# Editing a minibinder against a Rhizophagus irregularis BTB domain-containing protein

The target was a BTB domain-containing protein from Rhizophagus irregularis.

Target sequence: MYTGRVKDVLTDLEEWIDLLYGSSRFIIPFLIQKCEKSISKYVNNDNVEEITKIATDCGAEQLLRYCQKLESKNRDALYLLDI

Starting binder: SSSSSSALEARIIKAFRKVFKALKDEIAEEYGGSLSPDEIRALLKSSLKSSKESEKMKKKVEDAIDDAIDS

Co-folded model of the target and the binder:
């Protein structure tokens, strides 16, 4: 009852993305920040390009920086596999 | 082409309803119950007044806030 698990507010990535679009349109800074934190936990090599576009559309600068960092690591990994 | 935004708007309102309900509990816990339901309502609604969104959309978001606070 008192565990206070804020992480369980929305249950999937698509709900967080919908909230990010809404929070940016209504300019609700604390929700934008909450969305950025939660979305970043879902970011991986398979979805990072898609999430980069969403972050750009919404002006989510923290999430965008995180995605760009991961994309840079992907380029480095591909270089290391060049045999 | 003219109807694509209404499905997104419905999903956004649904997400707001879930989050405002959860945030009510989180805000109350964080401030040790020092914010009244009316103060929480005012805090959430103040952002809407500066938004450029339509009055219809603002009304839908206000209803989601009121439902979450009053539930």
């Amino acid at each position: 009852m008192y565990t206070g698990r804020v992480k369980d507010v929305l249950t999937d990535l698509e709900e967080w993305i919908d909230l990010l679009y809404g929070s940016s349109r209504f300019i609700i800074p604390f929700l934008i920040q909450k969305c950025e934190k939660s979305i970043s936990k879902y970011v991986n090599n398979d979805n990072v390009e898609e999430i980069t576009k969403i972050a750009t559309d919404c002006g989510a600068e923290q999430l965008l920086r995180y995605c760009q960092k991961l994309e840079s690591k992907n380029r480095d990994a591909l270089y290391l596999l060049d045999i | 082409s003219s109807s694509s935004s209404s499905a997104l708007e419905a999903r956004i309102i649904k997400a707001f309803r879930k989050v405002f309900k959860a945030l009510k509990d989180e805000i109350a816990e964080e401030y040790g119950g020092s914010l009244s339901p009316d103060e929480i309502r005012a805090l959430l609604k103040s952002s809407l007044k500066s938004s450029k969104e339509s009055e219809k959309m603002k009304k839908k978001v206000e209803d989601a806030i009121d439902d979450a606070i009053d539930s």

Every structure and effect described here was computed, and none was confirmed by experiment.

## 1. Asparagine in place of Phe16

The sequence containing asparagine in place of Phe16 was predicted to bind far more loosely than the starting design, which remained the current lead. On the binder's first helix, Phe16 had nestled among target residues Leu19, Gly22, Ser23, Phe26, Ile28 and Leu31. The variant gave no reliable bound arrangement, so its contacts could not be read. A small polar amide was probably a poor match for the shape and chemistry of this largely hydrophobic pocket.

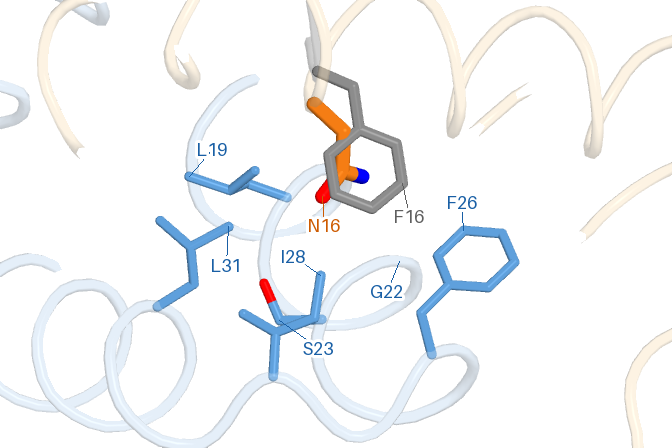
Asparagine (new, orange) in place of Phe16 (old, gray), with target Leu19, Gly22, Ser23, Phe26, Ile28 and Leu31 in blue. The close-ups each come from a single predicted structure, whose polar contacts are dashed; a bond that most other predictions lack is treated as absent in the text.

## 2. Phenylalanine in place of Lys18

With phenylalanine in place of Lys18, predicted affinity fell below that of the current lead. This first-helix lysine had both rested against target Leu10 and formed a salt bridge with target Glu15. The ring kept only the Leu10 contact, and some packing shifted elsewhere. Losing the charge pair was the likely cost, since lysine offers both a greasy stem and a positive tip.

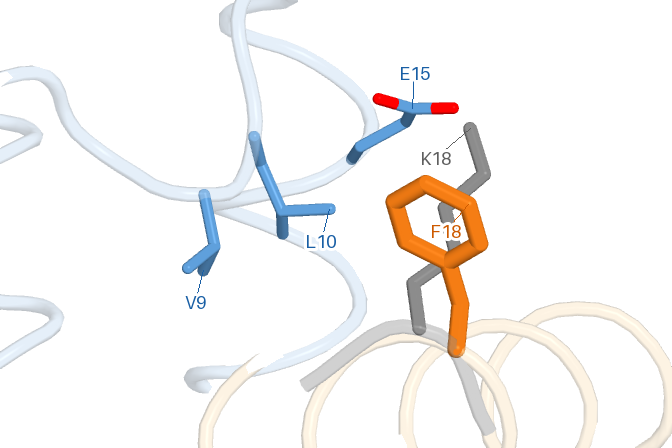
Phenylalanine in place of Lys18, with target Val9, Leu10 and Glu15.

## 3. Aspartate in place of Glu26

Once aspartate stood in place of Glu26, the binder was expected to grip about as tightly as the current lead. Glu26, on the first helix, had formed a salt bridge with target Lys34, which the shorter aspartate hardly reached. Meanwhile, binder Tyr31 met target Phe30. Either the bridge contributed little or the new packing offset its loss. The edit was not kept.

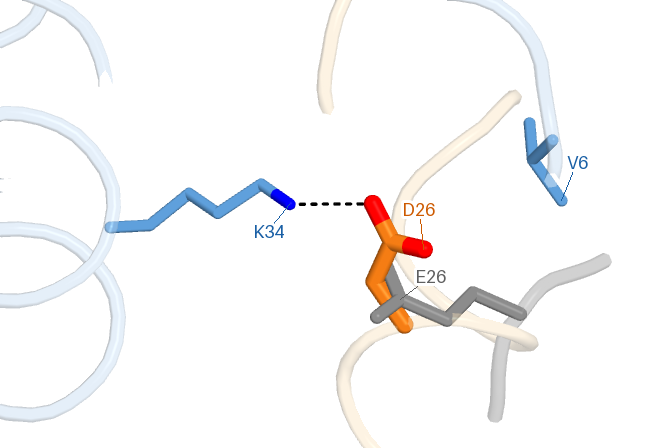
Aspartate in place of Glu26, with target Val6 and Lys34.

## 4. Alanine in place of Glu29

The variant carrying alanine in place of Glu29 bound with essentially unchanged tightness in the prediction. Neither side chain made a lasting contact with the target from this first-helix position, which plausibly explained why removing the charge mattered so little. The current lead kept its glutamate.

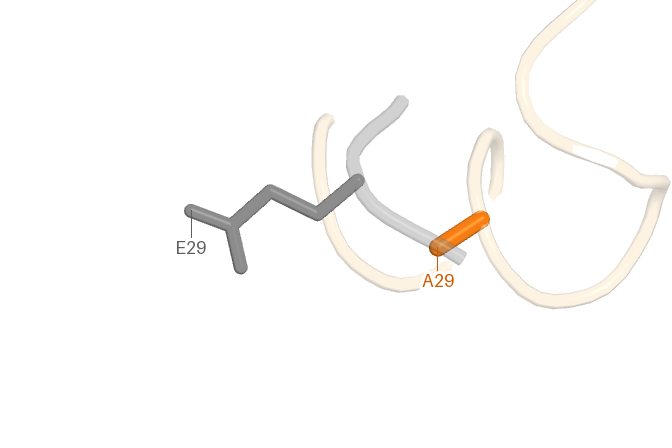
Alanine in place of Glu29, with the old binder laid onto the new pose and no target residue near enough to draw.

## 5. Tyrosine in place of Leu44

For tyrosine in place of Leu44, computed affinity diminished relative to the current lead. From the binder's second helix, leucine had leaned on target Phe30, whereas tyrosine lay against target Ile28. The larger ring, with its polar hydroxyl, may have fitted this hydrophobic patch less comfortably.

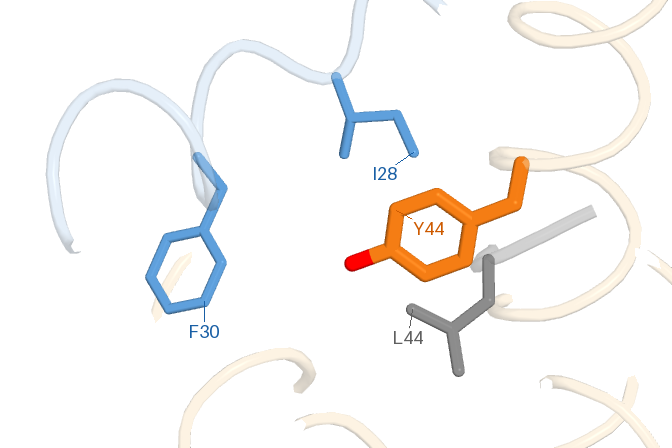
Tyrosine in place of Leu44, with target Ile28 and Phe30.

## 6. Lysine in place of Ala22

Given lysine in place of Ala22, the binder was predicted to hold on about as firmly as the current lead. Alanine, on the first helix, had touched only target Val9, while lysine also reached target Gly4, Arg5 and Val6. The wider reach brought no net benefit, perhaps because confining a flexible, charged side chain has its own cost. The edit was not carried forward.

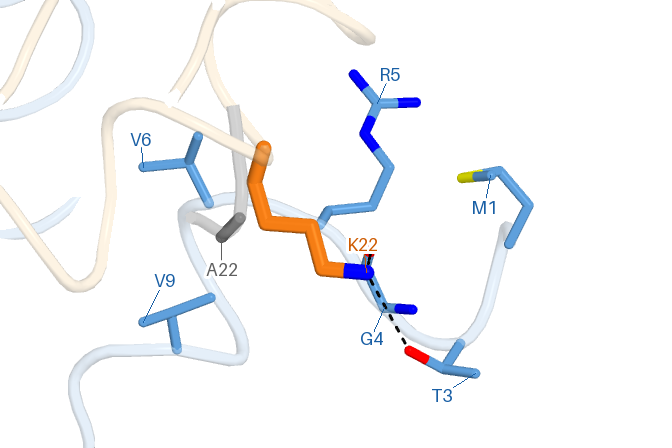
Lysine in place of Ala22, with target residues including Gly4, Arg5, Val6 and Val9.

## 7. Tyrosine in place of Arg11

The sequence containing tyrosine in place of Arg11 was modelled as binding more loosely than the current lead. Arg11, on the first helix, had lain against target Asp18 and formed a salt bridge with it. Tyrosine stayed in contact but could not pair with the charge. Binder Ile12, Ala15 and Leu44 also lost touch with target Gly22, Leu19 and Phe30, respectively, suggesting that the bridge helped seat the binder.

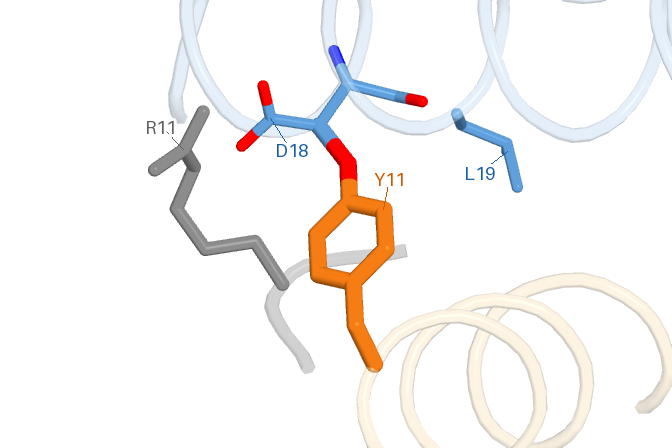
Tyrosine in place of Arg11, with target Asp18 and Leu19.

## 8. Tryptophan in place of Phe16

With tryptophan in place of Phe16, predicted affinity dropped far below that of the current lead. Phenylalanine had occupied the pocket bordered by target Leu19, Phe26, Ile28 and Leu31, but no trustworthy complex emerged with tryptophan. Its double ring was probably too bulky. Together with the asparagine result, this suggested that the pocket selected for size and shape as well as hydrophobicity.

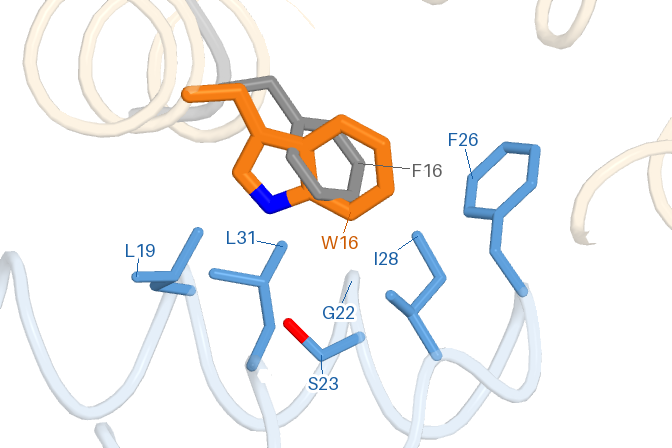
Tryptophan in place of Phe16, with target Leu19, Gly22, Ser23, Phe26, Ile28 and Leu31.

## 9. Glutamate in place of Val61

Once glutamate stood in place of Val61, the expected grip was far looser than the current lead's. Valine, on the third helix, had been among the binder side chains surrounding target Phe26. The variant could not be placed on the target with any certainty. A longer, charged side chain likely disrupted a snug, nonpolar fit around that ring.

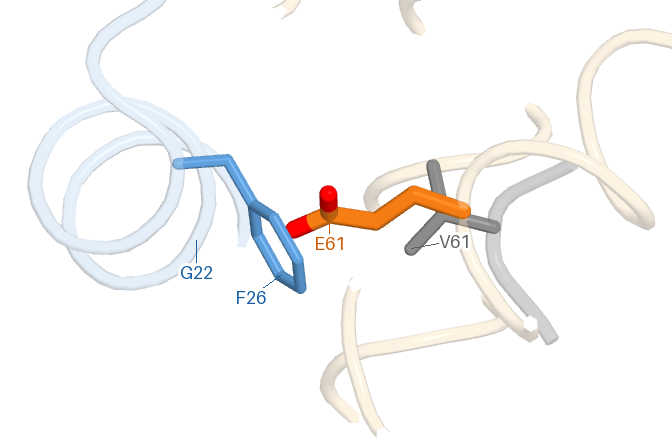
Glutamate in place of Val61, laid onto the earlier design's pose, with target Gly22 and Phe26.

## 10. Valine in place of Ala22

The sequence containing valine in place of Ala22 was predicted to bind more tightly, and it became the current lead. Valine kept alanine's contact with target Val9 and added target Arg5 and Val6. Nearby, binder Val19 shifted from target Val9 to Val6, and binder Glu26 met target Arg5. Lysine had also extended the contacts here, without benefit, so valine's compact, nonpolar shape may have made the difference.

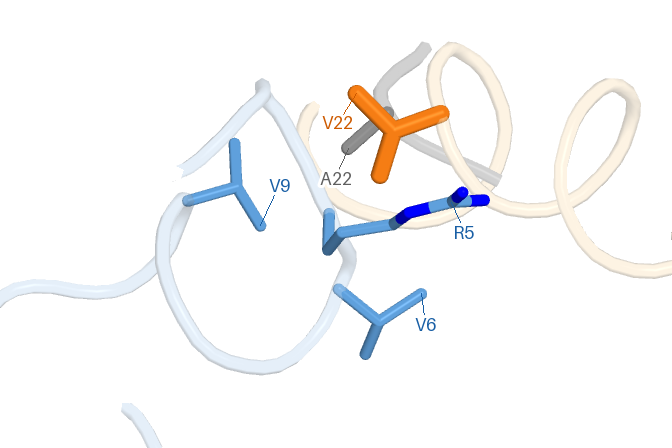
Valine in place of Ala22, with target Arg5, Val6 and Val9.

## 11. Aspartate in place of Val19

For aspartate in place of Val19, computed affinity fell sharply against the current lead. This first-helix valine had sat among target Val6, Leu10, Leu19 and Leu31. Aspartate retained only Leu10 and Leu19 and brought its negative charge close to target Glu15. Other contacts rearranged, including a new salt bridge from binder Glu30 to target Lys37. Repulsion and the cost of drawing a charge out of water probably outweighed any such gain.

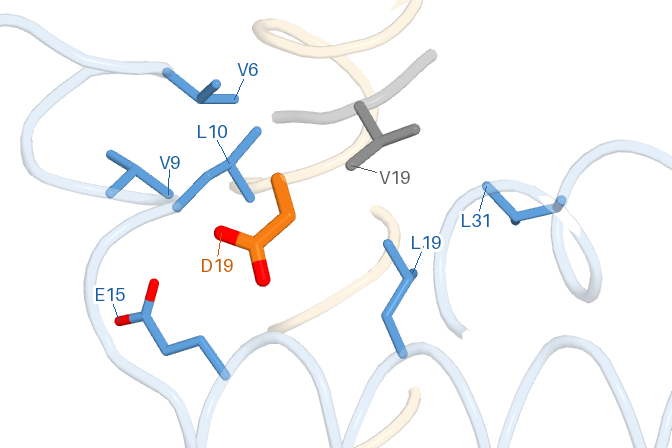
Aspartate in place of Val19, with target Val6, Val9, Leu10, Glu15, Leu19 and Leu31.

## 12. Phenylalanine in place of Leu23

With phenylalanine in place of Leu23, the binder was expected to grip more tightly than the current lead. Leucine had contacted target Phe30 and Leu31 from the first helix. Phenylalanine kept both and extended to target Val6 and Ile28, while binder Phe20 also gained contact with that isoleucine. The broad ring appeared to cover this hydrophobic surface more fully. The edit joined Val22 in the current lead.

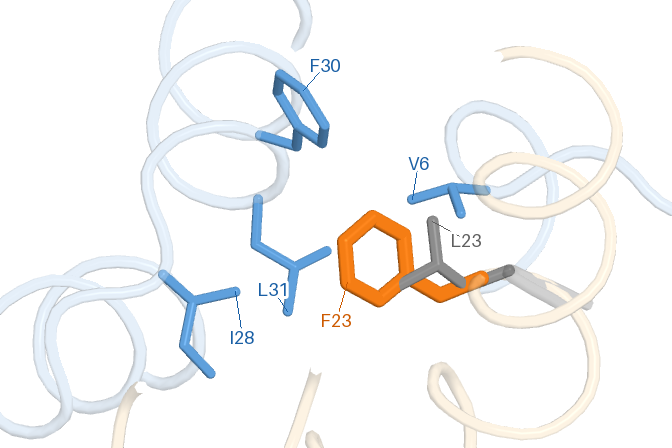
Phenylalanine in place of Leu23, with target Val6, Ile28, Phe30 and Leu31.

## 13. Valine in place of Leu48

The variant carrying valine in place of Leu48 bound more tightly than the current lead in the prediction. Both side chains rested on target Phe26 from the second helix, so the contacts did not explain the gain. The edit was carried forward, giving a current lead with Val22, Phe23 and Val48.

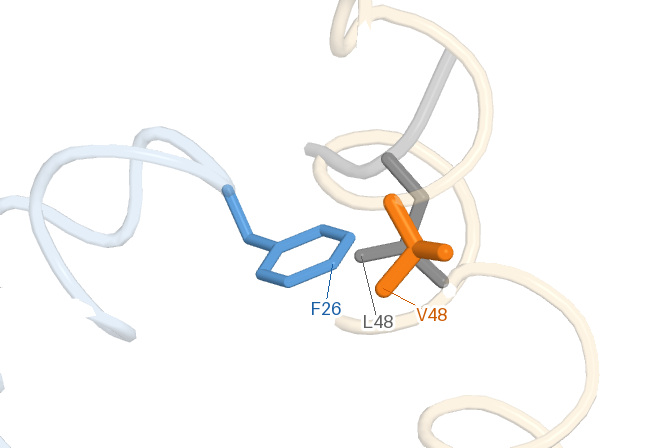
Valine in place of Leu48, with target Phe26.

## 14. Isoleucine in place of Val22

With isoleucine in place of Val22, predicted affinity diminished versus the current lead. In that lead, valine touched target Gly4, Val6 and Val9. Isoleucine kept the glycine and Val9 but exchanged target Val6 for Arg5. Read alongside alanine and lysine, this suggested a closely sized site, where valine fitted and an extra carbon disturbed the packing.

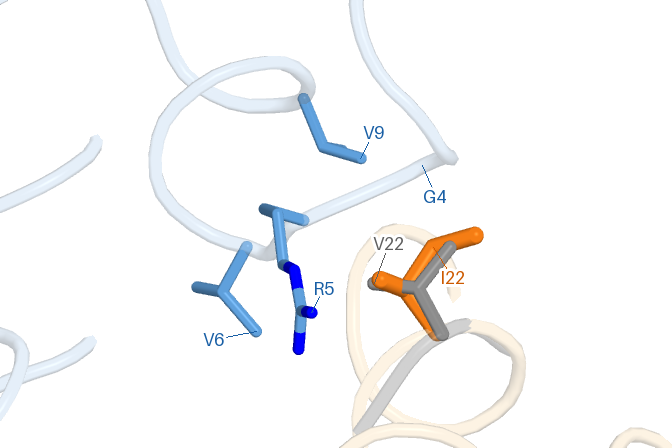
Isoleucine in place of Val22, with target Gly4, Arg5, Val6 and Val9.

## 15. Leucine in place of Ser51

Once leucine stood in place of Ser51, the modelled grip was far looser than the current lead's. Serine, in a binder loop, had lain against target Phe26. Leucine also reached target Ile27, and binder Glu9 gained a salt bridge with target Arg25. These added contacts did not account for the decline. The loop may have needed a small or polar residue to hold its shape.

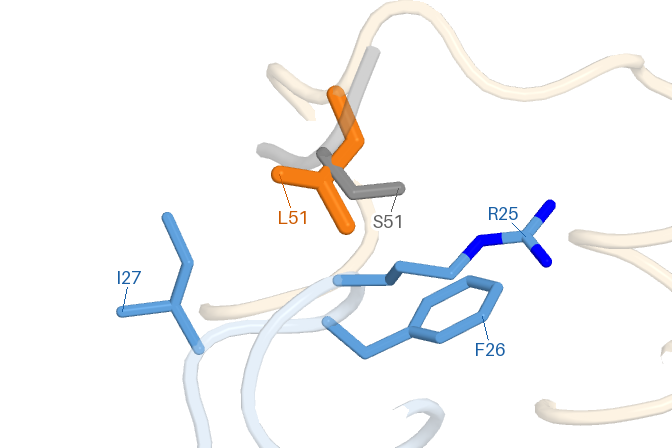
Leucine in place of Ser51, with target Arg25, Phe26 and Ile27.

## 16. Tryptophan in place of Phe16

The sequence containing tryptophan in place of Phe16, now alongside Val22, Phe23 and Val48, was predicted to bind far more loosely than the current lead. Phenylalanine had still occupied the same target pocket, and tryptophan again left the complex without a dependable arrangement. The intervening edits had apparently made no room for a larger ring.

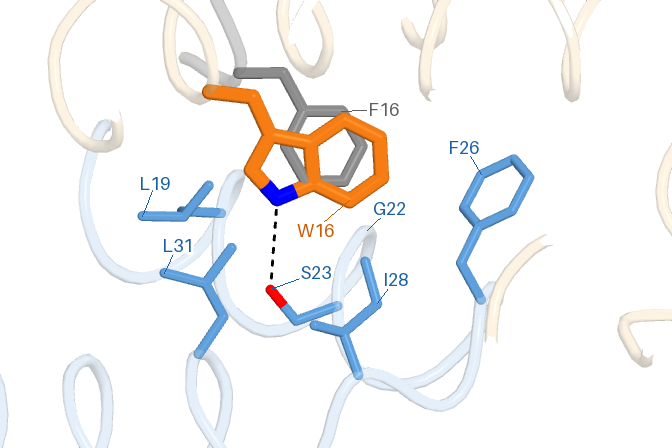
Tryptophan in place of Phe16, with target Leu19, Gly22, Ser23, Phe26, Ile28 and Leu31.

## 17. Tryptophan in place of Phe20

For tryptophan in place of Phe20, computed affinity was much lower than the current lead's. Phe20, on the first helix, had touched target Ile28, and tryptophan added target Leu31. However, binder Val19 lost its own contact with that leucine, and binder Phe16 parted from target Ser23. The bigger ring seemed to gain its foothold by unsettling its neighbors.

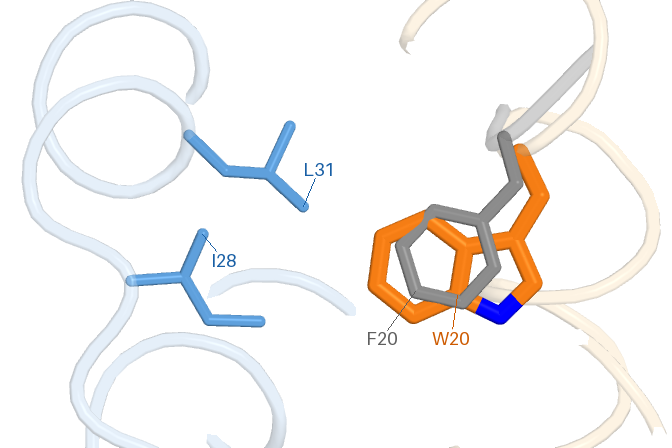
Tryptophan in place of Phe20, with target Ile28 and Leu31.

## 18. Isoleucine in place of Val61

Given isoleucine in place of Val61, the binder was expected to hold the target far more loosely than the current lead did. Either side chain met target Phe26, but binder Phe16 lost target Ser23 and binder Phe20 lost target Ile28. Extra bulk on the third helix may have shifted how the first helix sat. Since glutamate had also fared badly here, size probably mattered even without a charge.

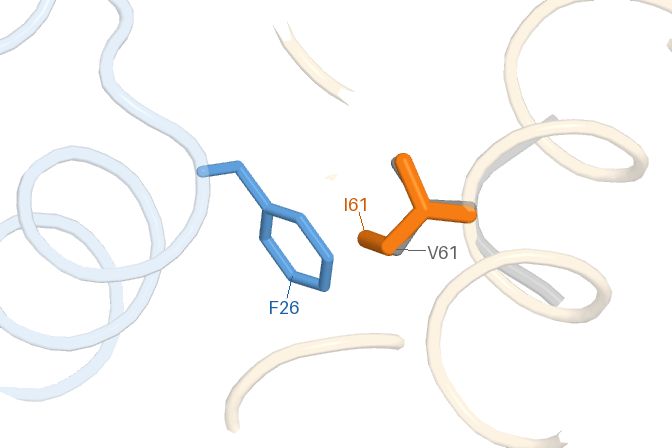
Isoleucine in place of Val61, with target Phe26.

## The final design

The best design carried valine in place of Ala22, phenylalanine in place of Leu23 and valine in place of Leu48. It was predicted to bind far more tightly than the starting design, with a confidently modelled interface.

Final binder: SSSSSSALEARIIKAFRKVFKVFKDEIAEEYGGSLSPDEIRALLKSSVKSSKESEKMKKKVEDAIDDAIDS

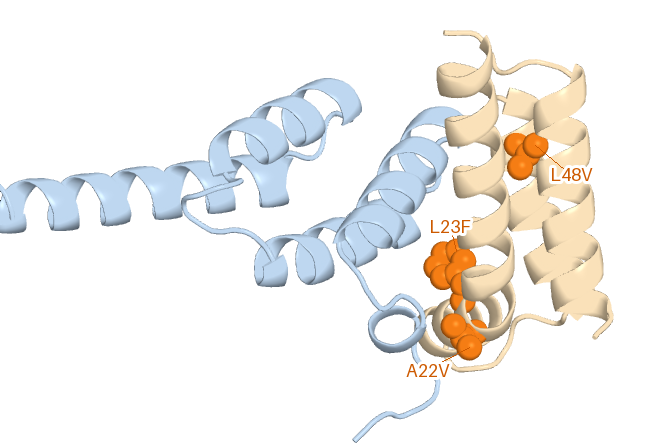
The whole final complex, with the target pale blue, the binder pale orange and the side chains that differ from the start as orange spheres.

## What this target wanted from a binder

The predictions favored a closely fitted hydrophobic face on the binder's first helix. Phe16 filled the pocket lined by target Leu19, Phe26, Ile28 and Leu31, supported by binder Val19 and Phe20. Valine was the best residue tried at binder position 22, against target Val6 and Val9, and phenylalanine was preferred at position 23, reaching from target Val6 to Phe30.

Beside that face, they favored positive side chains at binder positions 11 and 18, paired with target Asp18 and Glu15, respectively. Binder Glu26 and Glu29 tolerated the edits tried in the starting design, although both formed salt bridges in the final complex and were not retested there.

Around target Phe26, the preference was for compact binder residues: Val48, Ser51 and Val61. Binder Glu53 and Met57 also touched that ring but were never varied.

The predictions argued against putting negative charges at binder positions 19 and 61, asparagine at 16, or aromatic rings at 11 and 18. They also disfavored the bulkier choices of tryptophan at 16 or 20, isoleucine at 22 or 61, tyrosine at 44 and leucine at 51. Added contacts alone were a poor guide to predicted affinity, which seemed to depend on each side chain fitting its site without displacing its neighbors.